# Nanobody edits against Treponema nitrogen regulatory protein P-II

The target, nitrogen regulatory protein P-II from Treponema: MFRAEIIANNSVQDDIIEVLEENIPGILYTIQPLAHGRGGNDYKLGSGTWPETNFILVSYIDDEDKDSVRAIIAAVKKRFPDEGIKLFFVRAED

The starting nanobody, numbered sequentially along its chain: DVQLQESGGGLVQAGGSLRLSCAASGSLLSFSSVGWWRQAPGKEREFVARILKRGILDLADSVKGRFTISIDSAENTLALQMNRLKPEDTAVYYCFARSWGSYWGQGTQVTVSS

Predicted complex (target, then binder):
């Protein structure tokens, strides 16, 4: 079992959720919909415009779904190359 | 209920090719994802290749450039074209489908002799 952690700009939240639910029916997740932080692309943070906020999605997934989540996030990154999107996996036991 | 049936396994010399097929009792395009896993003796089952919605393809690093995965919608079969086979590719290959549940075929043996 893995914990998938997705930290991304709120602008891509709906796109990420849509692709996850489409490809992993019954996926369970928790979203913290407002998170402030510093991402890997500093030009979007502190630019003097309306600050963008991030969300944190956490999902505990079976081993069979890990590679699907990685492929899904890679596809979303290609569609939105300028948005901050990070994916982490942590090995988990319930 | 979902039934998956693999075919096309066998014995092949290193450097050779094989094409695996998987037939499903329902439309393959109705699953959220379809793919192939393999298990070598004494090892855990490992991911090989998968087709996801929206044309997303995923292949294990160990098979990229050698294996190709596709759906033949006319035949309703999932195919794995395996080229430049190595002895390390020797395993039982399982067809896999994901929807609300996970479904597995019975497996087909692929043996690559050196």
């Amino acid at each position: 079992m893995f914990r998938a952690e997705i930290i991304a700009n709120n602008s891509v939240q709906d796109d990420i959720i849509e692709v996850l639910e489409e490809n992993i029916p019954g996926i369970l997740y928790t979203i913290q919909p407002l998170a402030h932080g510093r991402g890997g692309n500093d030009y979007k943070l502190g630019s003097g415009t309306w600050p963008e906020t991030n969300f944190i999605l956490v999902s505990y997934i079976d081993d069979e779904d890990k590679d699907s989540v990685r492929a899904i996030i890679a596809a979303v990154k290609k569609r939105f190359p300028d948005e901050g999107i990070k994916l982490f996996f942590v090995r988990a036991e319930d | 209920d979902v039934q998956l049936q693999e075919s096309g396994g066998g014995l092949v010399q290193a450097g050779g090719s094989l094409r695996l097929s998987c037939a499903a009792s329902g439309s393959l395009l109705s699953f959220s994802s379809v793919g192939w896993w393999r298990q070598a003796p004494g090892k855990e089952r490992e991911f090989v290749a998968r087709i996801l919605k929206r044309g997303i393809l995923d292949l294990a690093d160990s098979v990229k450039g050698r294996f190709t995965i596709s759906i033949d919608s006319a035949e309703n079969t999932l195919a794995l074209q395996m080229n430049r086979l190595k002895p390390e590719d020797t395993a039982v290959y399982y067809c896999f489908a994901r929807s609300w549940g996970s479904y597995w075929g019975q497996g087909t043996q692929v043996t690559v002799s050196s």

All structures and binding outcomes here are computed predictions, with nothing measured in an assay.

## The three CDR loops

Problem: Is the mutant with L52I in CDR2 and S99N in CDR3 predicted to bind more tightly than the starting design?

Solution: No, predicted binding is weaker. Neither version has a dependable pose, so contacts cannot say why. The starting design remains the baseline, the best so far.

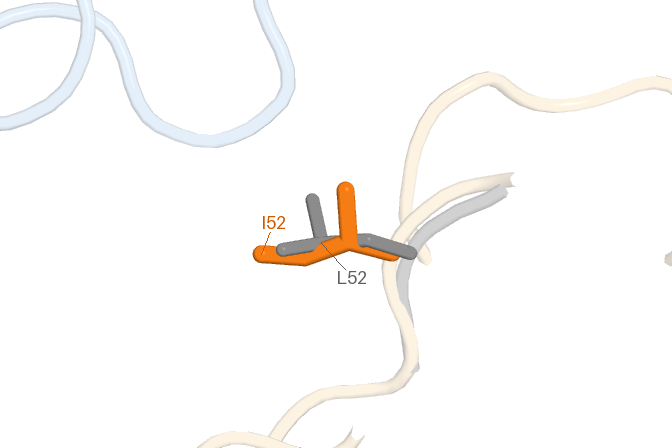
L52I, with the old binder laid onto the new pose and no target residue near enough to draw; close-ups show old side chains gray, new ones orange and target residues blue. The close-ups each come from a single predicted structure, whose polar contacts are dashed; the description keeps to bonds found in a majority of the models.

Problem: True or false: L29S in CDR1 with I56M in CDR2 changes predicted binding very little.

Solution: False; predicted binding improves, and this mutant becomes the baseline. A credible pose emerges, with M56 against target V19, I72 and A75, while S29 makes no lasting contact. Flexible, nonpolar methionine plausibly suits this hydrophobic patch, though the edits are not tested separately.

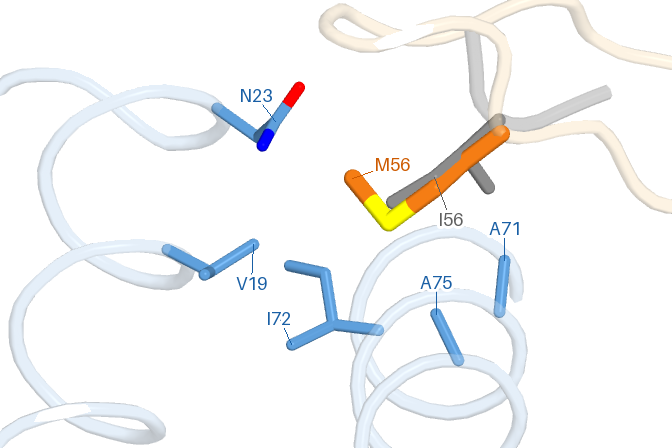
I56M with target V19, N23, A71, I72 and A75.

Problem: Could you tell me whether D58F in CDR2 with S99G in CDR3 loses or gains predicted affinity?

Solution: Neither; it is about the same, and the baseline stays. D58 forms a salt bridge with target R70 and rests on A71. F58 instead lies against target D67, R70 and A71, perhaps trading charge pairing for packing. Binder position 99 only grazes target P25 either way.

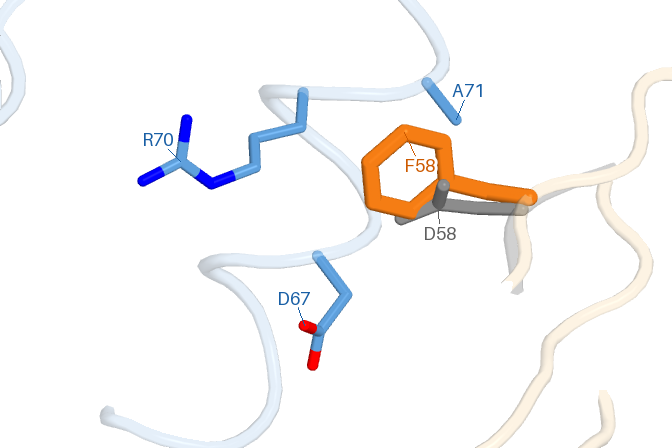
D58F with target D67, R70 and A71.

Problem: State how D58N in CDR2 with R98N in CDR3 alters the modelled interaction.

Solution: The modelled interaction is greatly diminished, the pose becomes uncertain, and the baseline stays. Neutral asparagines cannot keep the salt bridges from D58 to target R70 and from R98 to target D65. Since the previous mutant tolerates losing D58's charge, R98 is the likelier cause, although neither edit is isolated.

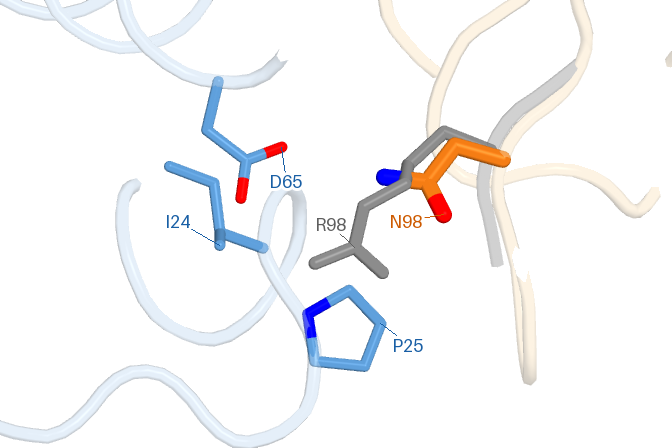
R98N laid onto the earlier pose, with target I24, P25 and D65.

## CDR2 and CDR1

Problem: Does predicted binding survive M56S in CDR2 intact?

Solution: No, it weakens sharply in the model, and M56 stays. The mutant has no reliable pose. Small, polar serine probably cannot cover target V19, I72 and A75 as methionine does.

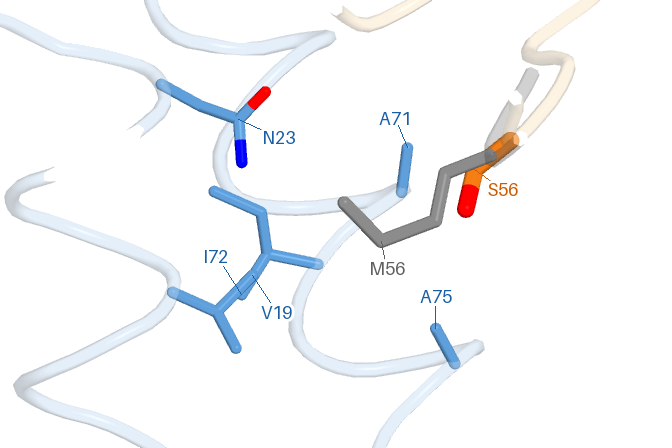
M56S laid onto the earlier pose, with target V19, N23, A71, I72 and A75.

Problem: Is the R54F mutant, edited in CDR2, expected to bind more tightly than the baseline?

Solution: No, predicted binding is far weaker, with no settled pose, so R54 stays. Arginine forms salt bridges with target E18 and E22 and leans on E22. That attraction apparently outweighs the like charge of nearby target R79, and phenylalanine cannot supply it.

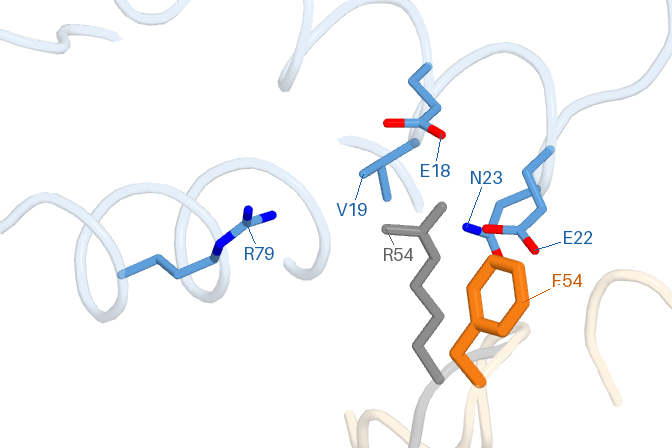
R54F laid onto the earlier pose, with target E18, V19, E22, N23 and R79.

Problem: True or false: S33L in CDR1 with K53R in CDR2 changes predicted binding very little.

Solution: False; predicted binding deteriorates greatly, the pose is in doubt, and both edits are dropped. S33 merely brushes target S68, while K53 lies along target E22 and N23, its backbone hydrogen-bonded to N23. Either larger replacement might fit poorly.

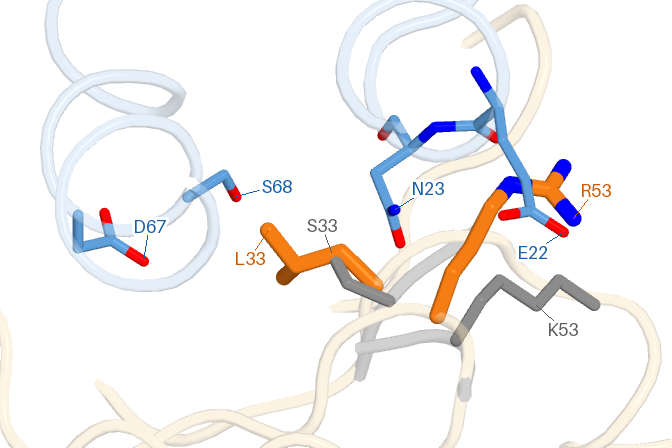
K53R and S33L laid onto the earlier pose, with target E22, N23, D67 and S68.

Problem: Could you tell me whether S32R in CDR1 loses or gains predicted affinity?

Solution: It loses a great deal in the model, so S32 stays. Serine nestles against target N23 and P25, whereas the mutant finds no dependable pose. Arginine may simply be too bulky here.

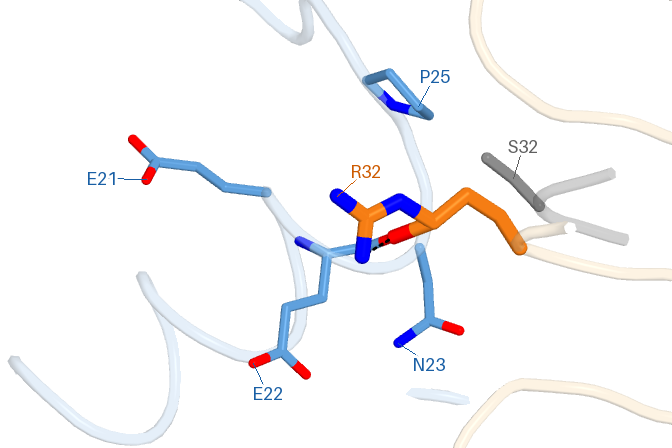
S32R with target E21, E22, N23 and P25.

## CDR3 and CDR2

Problem: State how S102K in CDR3 alters the modelled interaction.

Solution: The modelled interaction is greatly enhanced, giving a new baseline. S102 has no lasting target contact, but K102 lies against target D62 and E64 and forms salt bridges with both. Binder framework residue R45 also pairs with E64. A long, positive side chain appears well matched to this acidic stretch, where a loop enters a helix.

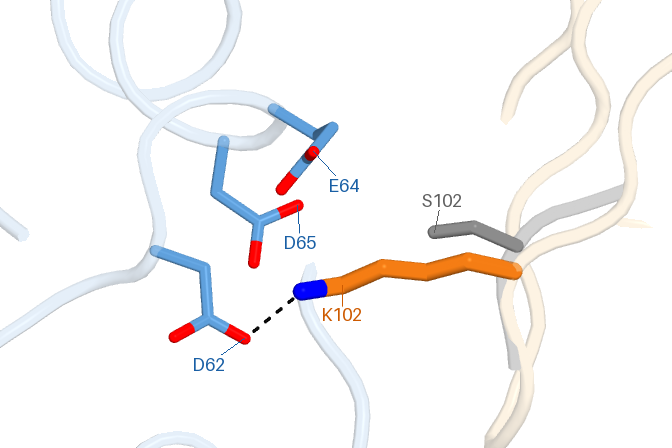
S102K with target D62, E64 and D65.

Problem: Does predicted binding survive K53S in CDR2 intact?

Solution: No, it weakens greatly in the model, the pose becomes unreliable, and the edit is dropped. Serine could still offer the backbone hydrogen bond to target N23, so the likelier loss is lysine's hydrocarbon stem lying along target E22 and N23.

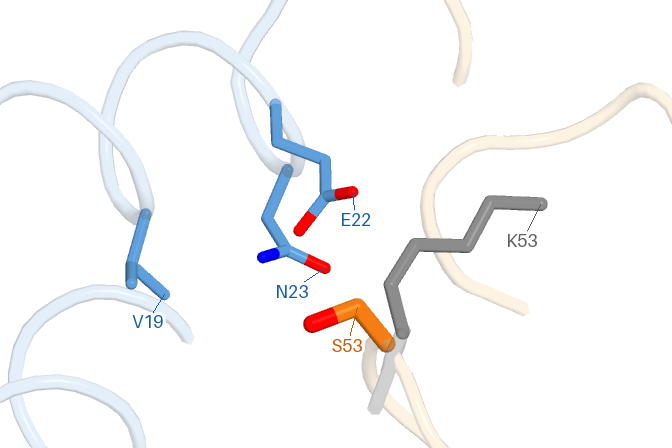
K53S laid onto the earlier pose, with target V19, E22 and N23.

Problem: Is the L57D mutant, edited in CDR2, predicted to bind more tightly than the baseline?

Solution: No, predicted binding is weaker, so L57 stays. Neither residue steadily contacts the target. Elsewhere, binder S32 loses its hydrogen bond to the target E22 backbone, binder R45 its salt bridge with E64, and binder L52 its packing on I72. The effect seems indirect, perhaps through the loop's shape.

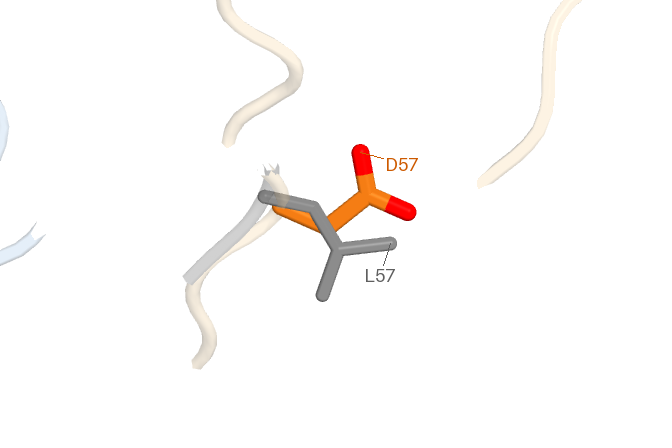
L57D, with no target residue near enough to draw.

Problem: True or false: K102R in CDR3 changes predicted binding very little.

Solution: False; predicted binding deteriorates greatly, and K102 stays. Arginine keeps the charge, yet the mutant has no trustworthy pose. Its broad, flat tip may fit target D62 and E64 less well than lysine's compact amine.

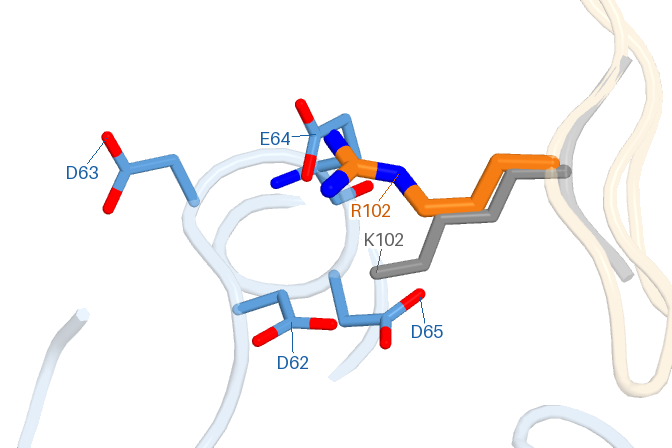
K102R laid onto the earlier pose, with target D62, D63, E64 and D65.

Problem: Could you tell me whether S99G in CDR3, on its own, loses or gains predicted affinity?

Solution: It gains predicted affinity and becomes the baseline. Like serine, glycine only skims target P25. Binder S32 shifts its hydrogen bond from the backbone of target E22 to that of N23, and binder L52 leaves target I72. These contacts do not clearly explain the gain; glycine may let the loop settle more comfortably.

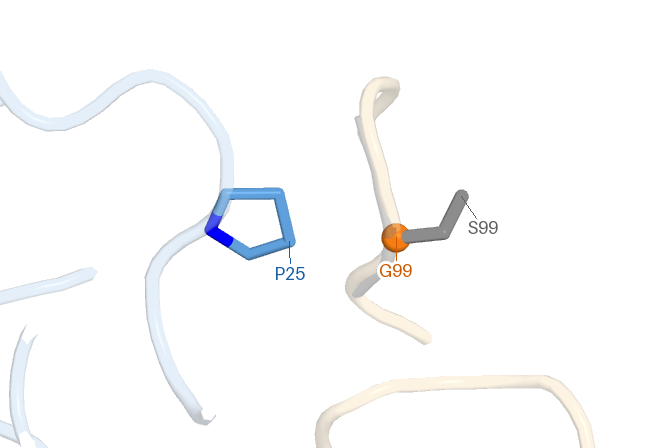
S99G with target P25.

Problem: State how L52M in CDR2 with G99R in CDR3 alters the modelled interaction.

Solution: The modelled interaction is greatly diminished, no firm pose remains, and the baseline stays. L52 sits against target N23 and S68, and G99 lies just beside target P25. Either longer side chain could disturb the fit.

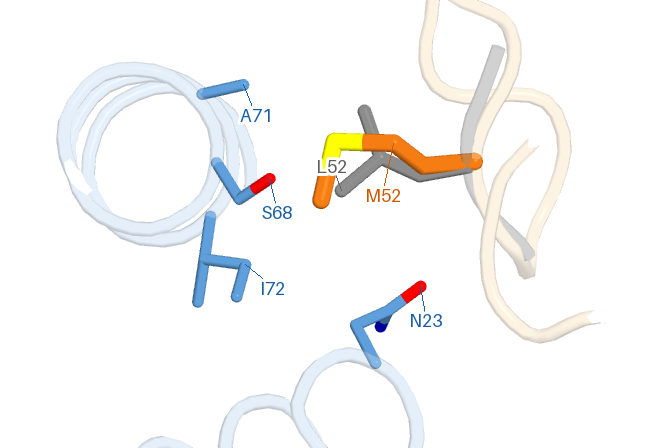
L52M with target N23, S68, A71 and I72.

Problem: With G99 now in place, does predicted binding survive K102R intact?

Solution: No, it again weakens greatly in the model, and K102 stays. This time there is a pose: arginine keeps the packing and salt bridge with target D62 but pairs with D65 instead of E64. Losing hold of E64 may be the cost, suggesting that placement matters as well as charge.

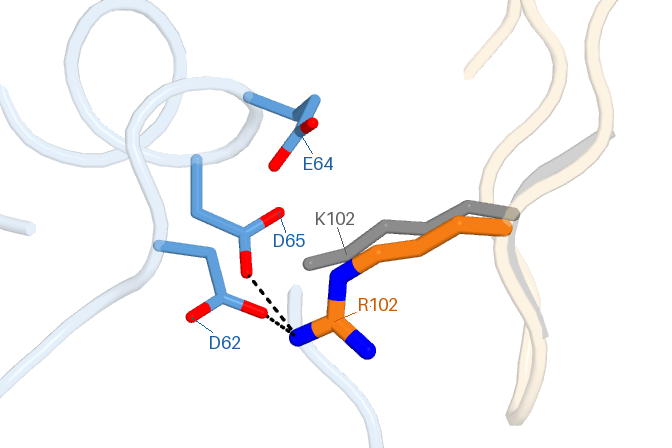
K102R with target D62, E64 and D65.

## Around binder positions 50 and 56

Problem: Is the mutant with R50Q and K53L, both in CDR2, predicted to bind more tightly than the baseline?

Solution: Yes, it is predicted to bind more tightly and becomes the baseline. Q50 keeps the hydrogen bond to target S68 but gives up arginine's salt bridge and packing with D67 and its hydrogen bond to the E64 backbone. L53 preserves lysine's contacts with target E22 and N23, so these apparently need no charge.

Binder K102 gains a salt bridge with target D65, and binder M56 trades target V19 for A71. Binder R54 loses its bridge to target E18 and its packing on E22. Neither edit can be credited from this mutant alone.

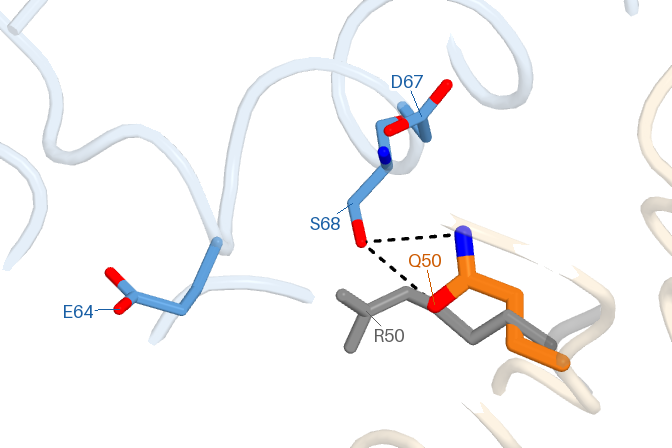
R50Q with target E64, D67 and S68.

Problem: True or false: S33Y in CDR1 with M56I in CDR2 changes predicted binding very little.

Solution: False; predicted binding deteriorates, and the baseline stays. Where serine hardly reaches target S68, Y33 rests on it and hydrogen-bonds to S68, D65 and the E64 backbone. I56 keeps target A75 but loses A71. Binder L52 gains packing on target A71 and I72, while binder K102 gains packing on D62 but loses its D65 bridge. The losses may outweigh the new contacts, and either edit could be responsible.

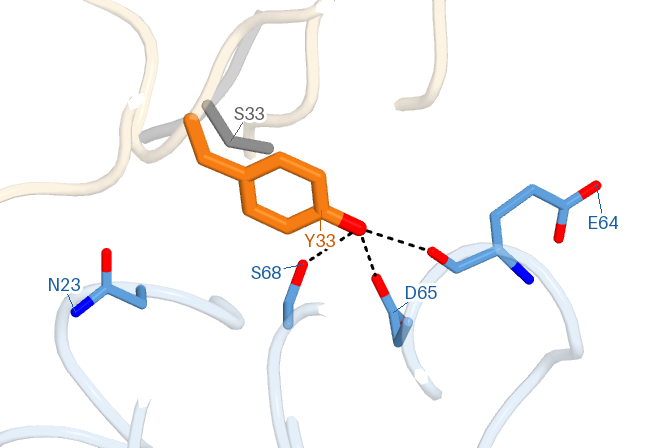
S33Y with target N23, E64, D65 and S68.

Problem: Could you tell me whether Q50R in CDR2, with L53 retained, loses or gains predicted affinity?

Solution: It loses a great deal of predicted affinity, so Q50 stays. Arginine restores the contacts with target D67 and the E64 backbone and keeps the S68 hydrogen bond. Binder L52 regains target I72, and binder R54 regains E18 but approaches the like-charged R79. Binder M56 loses target A71. The contacts do not readily explain so large a drop, but with L53 present, glutamine is clearly preferred.

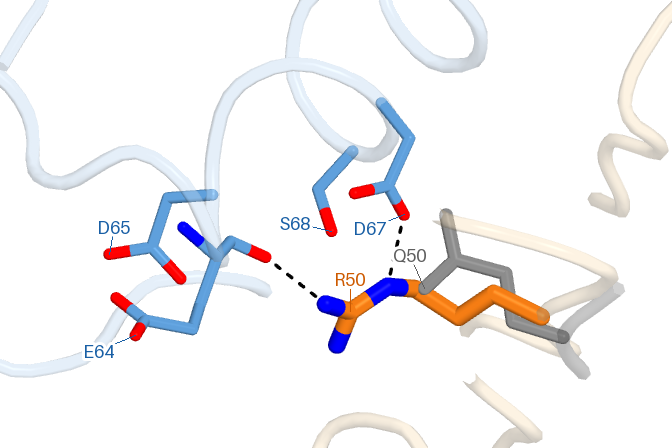
Q50R with target E64, D65, D67 and S68.

## The interface as a whole

The best design carries L29S, R50Q, K53L, I56M, S99G and S102K. It has a confidently modelled interface and is predicted to bind far better than the start.

Its sequence: DVQLQESGGGLVQAGGSLRLSCAASGSLSSFSSVGWWRQAPGKEREFVAQILLRGMLDLADSVKGRFTISIDSAENTLALQMNRLKPEDTAVYYCFARGWGKYWGQGTQVTVSS

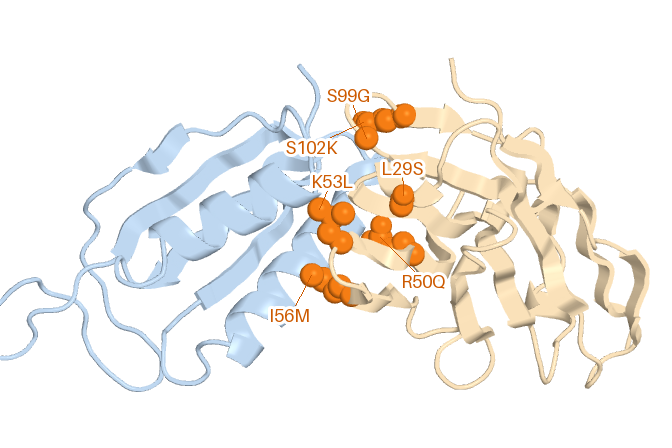
The whole final complex, target pale blue and binder pale orange, with side chains that differ from the start as orange spheres.

The predictions favor well-placed positive charges facing this target's acidic residues: binder K102 at target D62, E64 and D65, R98 at D65, and R54 at E22. Binder W37, F96 and W104 surround target E64, F47 rests on D67, and W100 covers the P25 and G26 loop, though none of these aromatic residues is varied.

On the target's helices, the predictions favor methionine at binder position 56 against A71 and A75, leucines at 52 and 53 around N23, and neutral glutamine at 50 bonding to S68. Near target P25, they favor small binder residues, serine at 32 and glycine at 99.

The changes they disfavor are serine at binder positions 53 or 56, phenylalanine at 54, aspartate at 57, and arginine at 32, 102 or, alongside L53, 50. An added salt bridge or hydrogen bond does not by itself ensure better predicted binding.